# Sequence changes in a minibinder against YbeY

The target was endoribonuclease YbeY from Candidatus Moranbacteria.

Target sequence: MDIEIVGKTKKRIAGSFIEKIIKKTLAVSGKKVAGFSVSVVFADKGKILEINQKYRKINKATDILSFNYSSGYNKKKIEGELFLCPEVIEKSAKDQEVSFQKELAFVLSHGILHLLGFRHGKKMYKLQDNVCEILNPKS

Starting binder, the first reference: MKFYKLLVALKKKDGGEPEVVSQFYVLEENAEDAIEYYRSIGYIVIESSPEPIEMTEEEYRKFQLS

Predicted starting complex, target first:
């Protein structure tokens, strides 16, 4: 399992927390993978807007963009790149009145589930909720 | 396969227009579940297209977003 974290952000985010979210998401997914290689890239609003415009023709910043590089011949080897925008995530957390850590876990786990082949639907949402509960237990 | 494009937005604290924070494609059969889920966790859900969009699996996989 190779997790690369790239870029700087004004918001302090522990690399170990990023790795924890990814590892927990993989664990709850129940997916058996032959390899897992993911790059997590921090981008400011200007940069992620530029990427979103270039690849999706959407002239808006977003919280995450997920690029799946996995080969069609070896679907068990997961390779991908996730662009995260901490500015958008922080604003969403504030608007929802949740912690930045909870919103980051929500957004990142969602991106990882996409790389694992999950689509929007009840199964994905249940797994995503499980990750968020495990990392932010209510007790 | 038929997909709906959904946008999810959050209300601003100052009462301004909701800000779209994500958009994605969802299978027609999952659209109601996706709308219900996002609304249940506090999002405003906007259906970007009144009609479903037809895509192959390969087309969907190339353009998948969060």
């Amino acid at each position: 399992m190779d997790i690369e974290i790239v870029g700087k952000t004004k918001k302090r985010i522990a690399g170990s927390f990023i790795e924890k979210i990814i590892k927990k998401t993989l664990a709850v997914s129940g997916k058996k993978v032959a390899g897992f290689s993911v790059s997590v890239v921090f981008a400011d609003k200007g940069k992620i807007l530029e990427i979103n415009q270039k690849y999706r023709k959407i002239n808006k910043a977003t919280d995450i963009l997920s690029f799946n590089y996995s080969s069609g011949y070896n679907k068990k080897k997961i390779e991908g790149e996730l662009f995260l925008c901490p500015e958008v995530i922080e604003k969403s957390a504030k608007d929802q009145e949740v912690s930045f850590q909870k919103e980051l876990a929500f957004v990142l786990s969602h991106g990882i589930l996409h790389l694992l082949g999950f689509r929007h639907g009840k199964k994905m949402y249940k797994l995503q909720d499980n990750v968020c509960e495990i990392l932010n237990p209510k007790s | 396969m038929k997909f709906y494009k959904l946008l999810v937005a959050l209300k601003k604290k100052d009462g301004g227009e909701p800000e779209v924070v994500s958009q994605f494609y969802v299978l027609e059969e999952n659209a109601e579940d996706a709308i219900e889920y996002y609304r249940s966790i506090g999002y405003i859900v906007i259906e970007s297209s009144p009609e479903p969009i037809e895509m192959t699996e390969e087309e969907y996989r190339k353009f998948q977003l969060s």

All structures and outcomes here were predicted by computer, and none was measured in an experiment.

## Strand 2 and helix 1

The first design carried Asn30Asp in the binder's first helix, where the asparagine had hydrogen-bonded to the backbone of target His120 and rested against Gly121. The mutation was predicted to diminish binding. No reliable pose emerged, but aspartate's side chain cannot donate a hydrogen bond, which may explain the loss.

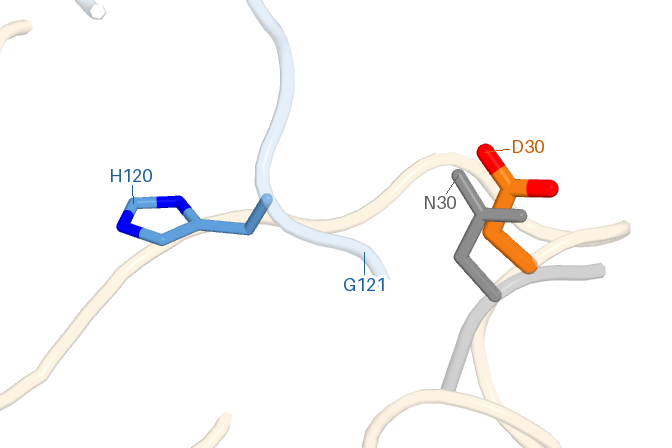
Asn30Asp beside target His120 and Gly121, with the old side chain in gray, the new one in orange and target residues in blue. Each close-up shows one of several predicted models, with close polar atoms joined by dashes; the text goes by what most predictions agree on, which may be fewer bonds.

Phe24Asn replaced a ring on the binder's second strand that lay against target His120. This design was predicted to bind more weakly. Its placement was uncertain, though a small amide would probably cover the histidine less well.

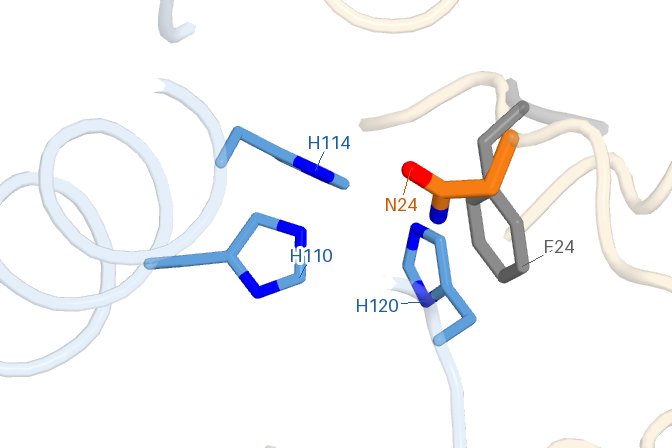
Phe24Asn overlaid on the reference pose, with target His110, His114 and His120.

Along the same strand, Val26Asn altered another neighbor of target His120. Predicted binding diminished, and the complex could not be modelled with confidence. Binder Phe24 and Val26 plausibly formed one nonpolar patch that asparagine disrupted at either position.

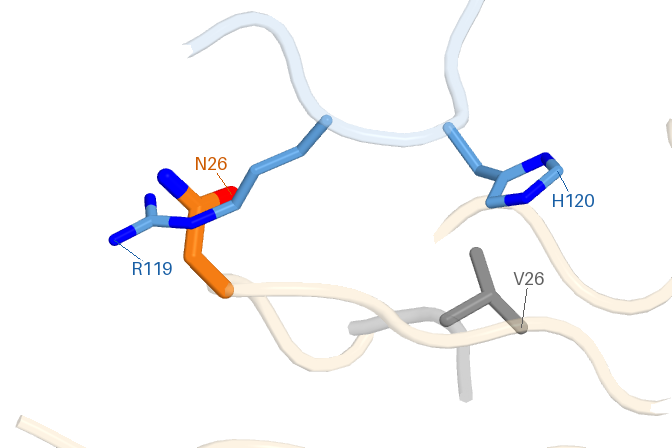
Val26Asn overlaid on the reference pose, near target Arg119 and His120.

Asp33Glu lengthened a helix 1 side chain that touched target Lys122. The prediction was weaker binding, with no dependable pose. Since the charge was preserved, the extra reach or flexibility may have been responsible.

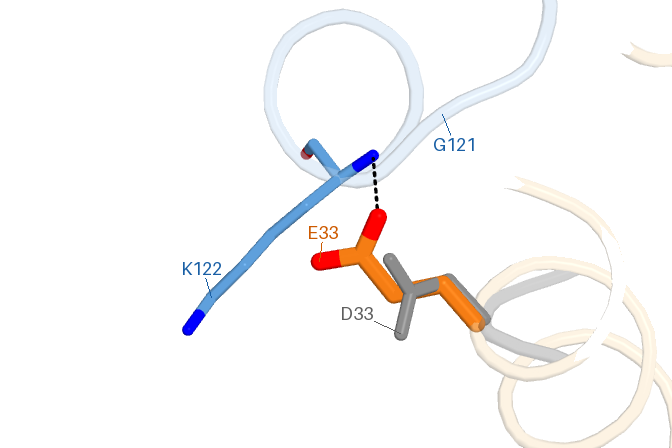
Asp33Glu beside target Gly121 and Lys122.

Asn30Phe put a ring in place of the binder amide that met target Gly121 and the His120 backbone. It was predicted to diminish binding and left the binder's position unresolved. Like aspartate, phenylalanine lacks a side-chain donor, so both results fit a need for that hydrogen bond.

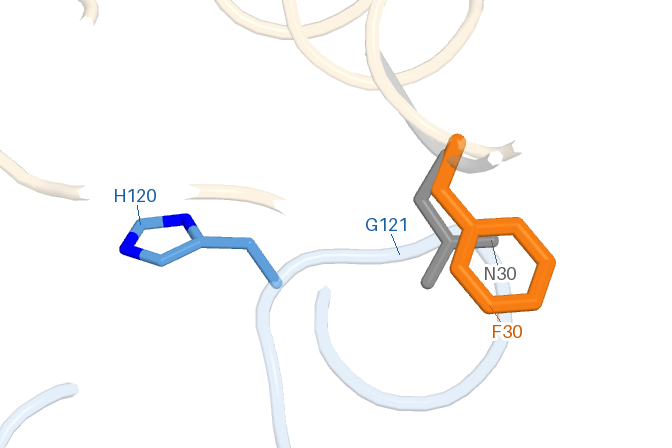
Asn30Phe overlaid on the reference pose, with target His120 and Gly121.

## Strand 1 and the following loop

Lys12Pro changed a binder loop residue that only grazed target Lys91 and Asp95. The design was predicted to bind far more tightly and became the reference. Proline made no lasting contact with the target, so direct contacts did not explain the gain. It may have stiffened the loop or relieved repulsion from target Lys91.

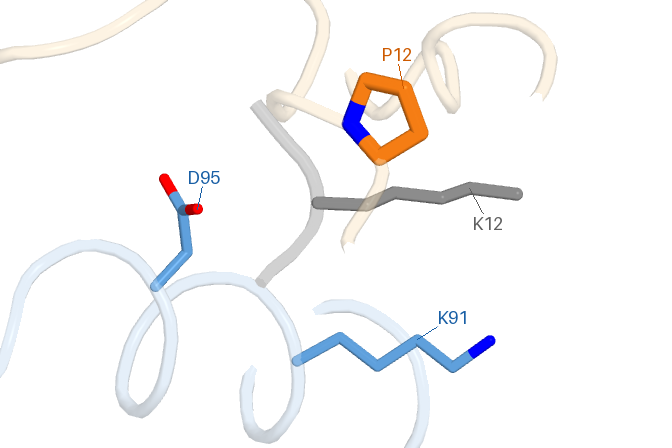
Lys12Pro near target Lys91 and Asp95.

On that background, Leu7Glu replaced a strand 1 leucine that had no consistent partner on the target. The mutation was predicted to boost binding greatly and was carried forward. The glutamate formed a salt bridge with target Lys60, probably turning an idle position into an anchor. Elsewhere, binder Val21 gained contact with target Asp63, and the backbone of binder Ser66 hydrogen-bonded to target His110.

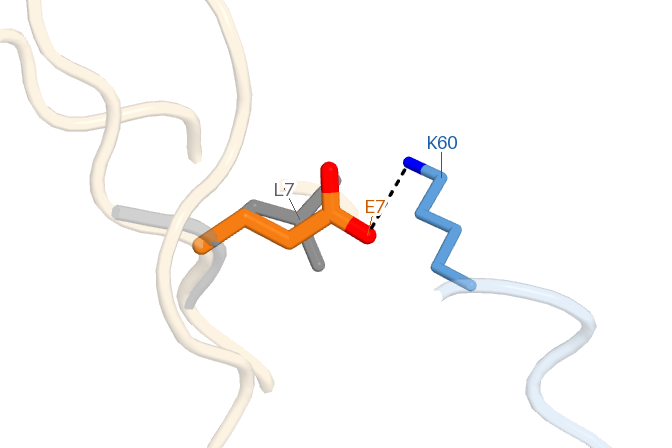
Leu7Glu beside target Lys60.

## The tail and the helix 1 tyrosines

Leu65His altered the binder's C-terminal tail. The leucine had nestled against the target's Arg56, Leu65 and Phe67, with a main-chain hydrogen bond to the target's Ser66. Much weaker binding was predicted. Without a trustworthy pose, one could only infer that a polar, rigid ring suited this largely nonpolar spot poorly.

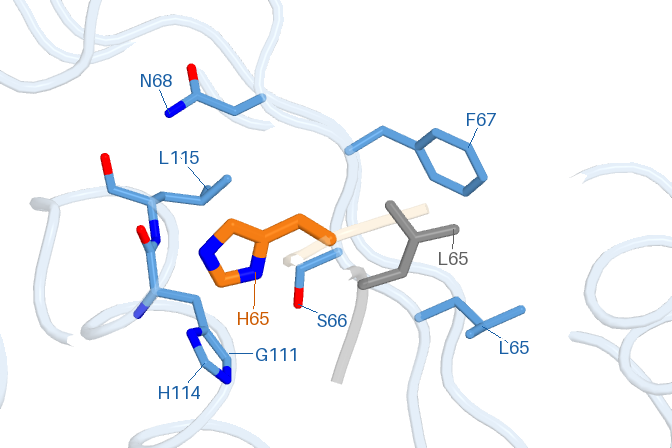
Binder Leu65His overlaid on the reference pose, with target residues including Leu65, Ser66, Phe67 and His114.

Tyr38Phe removed the hydroxyl from a binder ring lying against target His120 and Tyr125. This was predicted to diminish binding. The ring kept its partners, but binder Val21 lost its contacts with target Thr62 and Asp63, and binder Asn30 lost touch with target Gly121. Binder Ser22 gained a hydrogen bond to target Asp63. The hydroxyl may therefore have influenced how the whole binder sat.

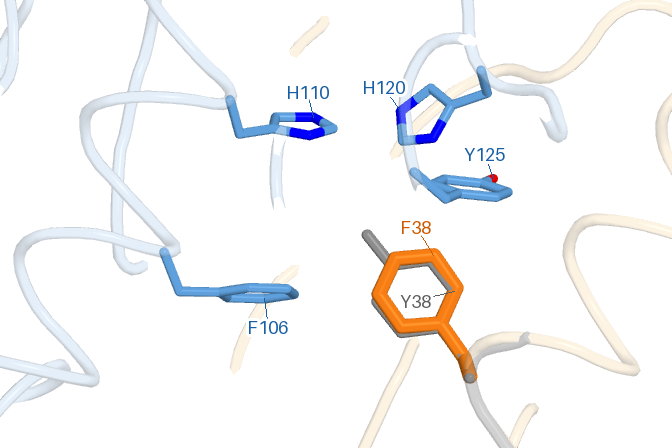
Tyr38Phe among target Phe106, His110, His120 and Tyr125.

Next door, Tyr37Trp enlarged a binder residue that contacted target Phe106 and Tyr125 and hydrogen-bonded to Asp129. The design was predicted to bind more weakly. Tryptophan retained the aromatic neighbors but lost Asp129, suggesting that the tyrosine's hydroxyl mattered.

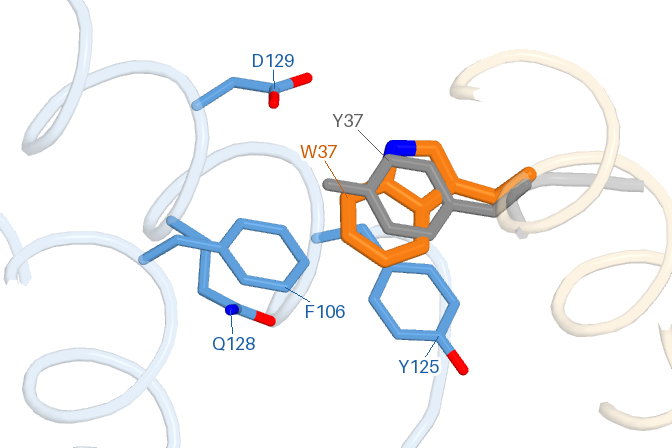
Tyr37Trp with target Phe106, Tyr125, Gln128 and Asp129.

## The tail and the loop after strand 1

Ser66Ala trimmed the binder's last residue, which hydrogen-bonded to target Arg56 and touched Ile64, while its backbone bonded to target His110, His114 and His120. Predicted binding was essentially unchanged, and the reference kept serine. Alanine preserved only the backbone bonds, so the hydroxyl appeared dispensable.

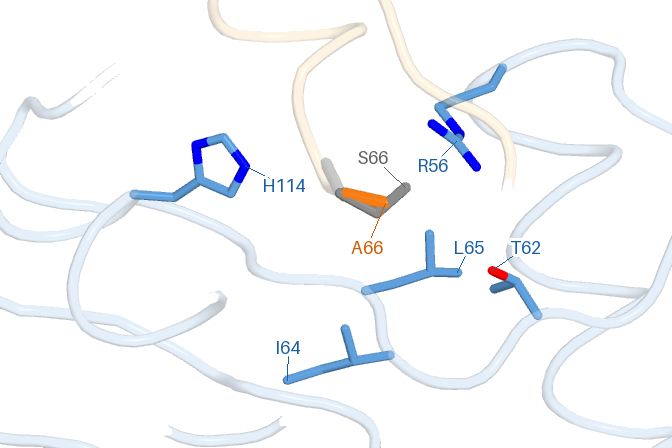
Binder Ser66Ala with target Arg56, Thr62, Ile64, Leu65 and His114.

Lys11Asp reversed the charge of a binder loop residue that brushed target Asp95. The swap was predicted to diminish binding. Aspartate stayed at the fringe of Asp95, but binder Lys13 lost its hold on target Asp95 and Glu97. Binder Leu10 traded target Gln96 for Lys91, while binder Glu19 and Val21 gained packing against target Lys91 and Val88, respectively. Repulsion from the target's acidic residues may have shifted the loop.

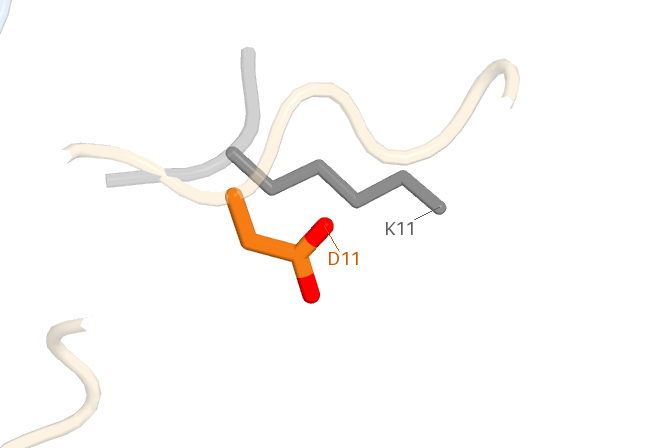
Lys11Asp, with no target residue near enough to be drawn.

Leu65Ala shortened the tail side chain that sat against the target's Arg56, Leu65 and Phe67. The design was predicted to bind about as tightly as the reference and was not kept. The main-chain bond to target Ser66 survived, although the packing disappeared and binder Ser66 lost its bonds to target Arg56 and His114. The earlier histidine penalty thus probably came from introducing histidine more than from losing leucine.

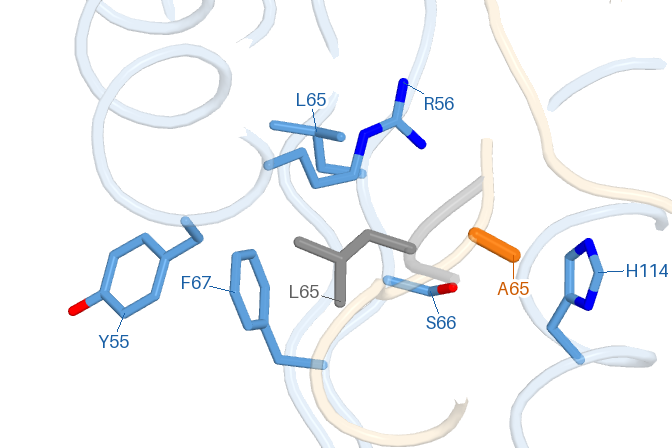
Binder Leu65Ala with target residues including Arg56, Leu65, Ser66 and Phe67.

Gln64Asn took one methylene out of a tail residue that leaned on target His114. It was predicted to boost binding, and this design became the reference. Asparagine hydrogen-bonded to target Tyr73 and His114, presumably because the shorter side chain placed its amide better. That apparently outweighed lost packing between binder Tyr38 and target His120, and between binder Ser66 and target Ile64.

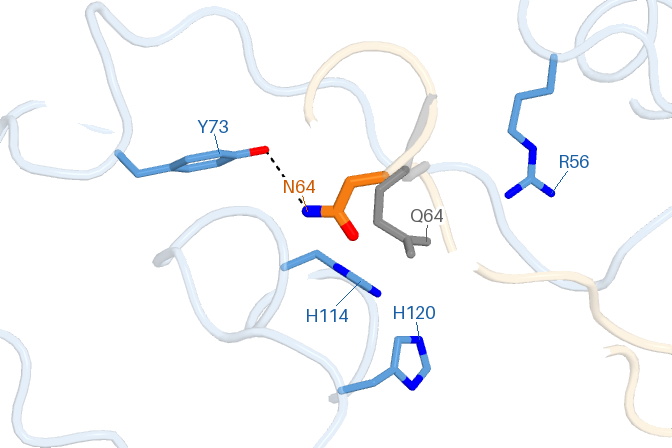
Gln64Asn among target Arg56, Tyr73, His114 and His120.

## Aromatic positions on the two helices

Tyr37Lys put a flexible, positive side chain where the binder's ring met target Phe106, Tyr125 and Asp129. This design was predicted to bind far more weakly, and no convincing pose was found. Lysine could in principle pair with the aspartate, but the heavier penalty than with tryptophan suggested that aromatic packing was central here.

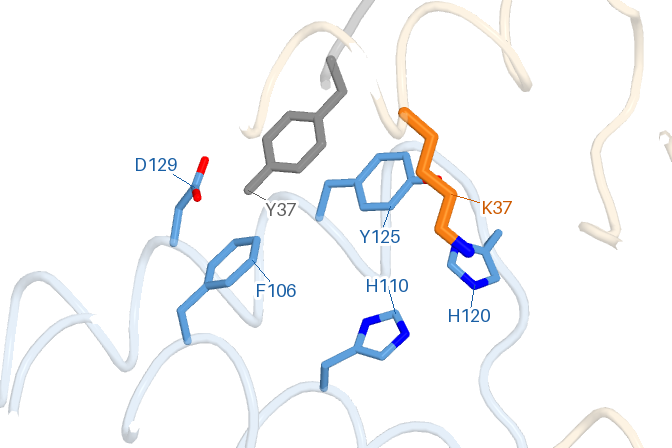
Tyr37Lys overlaid on the reference pose, with target residues including Phe106, Tyr125 and Asp129.

In the binder's second helix, Tyr60Trp enlarged a ring that rested on target Arg119. Binding was predicted to diminish. Tryptophan kept that contact and also reached target His114, so the contacts offered no clear explanation.

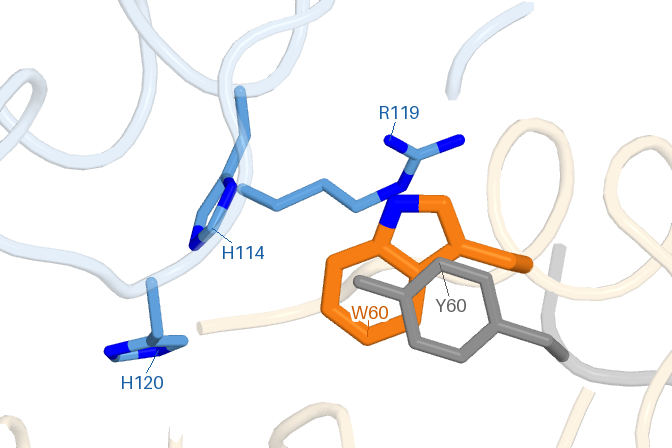
Tyr60Trp near target His114, Arg119 and His120.

## The whole interface

The best design overall was Leu7Glu + Lys12Pro + Gln64Asn, which was predicted to bind far more tightly than the starting binder.

Final sequence: MKFYKLEVALKPKDGGEPEVVSQFYVLEENAEDAIEYYRSIGYIVIESSPEPIEMTEEEYRKFNLS

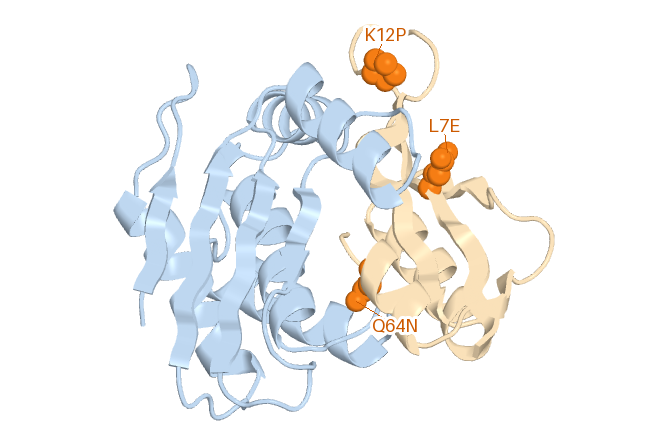
The final complex, with the target in pale blue, the binder in pale orange and the side chains of Leu7Glu + Lys12Pro + Gln64Asn as orange spheres.

The predictions favored a binder with an acid at position 7 facing target Lys60, proline at loop position 12, and a short amide at 64 reaching target Tyr73 and His114. Around target His120 to Lys122, they favored the binder's nonpolar Phe24 and Val26, hydrogen-bonding Asn30 and short, acidic Asp33. Tyrosine was preferred at binder position 37, against target Phe106, Tyr125 and Asp129, and at 38 and 60, against target Tyr125 and Arg119.

The binder's tail tolerated alanine at either 65 or 66, where main-chain hydrogen bonds persisted. The changes most worth avoiding in the binder were histidine at 65 and lysine at 37. Predicted binding also suffered from aspartate at 11, asparagine at 24 or 26, loss of the amide at 30, a longer acid at 33, phenylalanine at 38, and tryptophan at 37 or 60.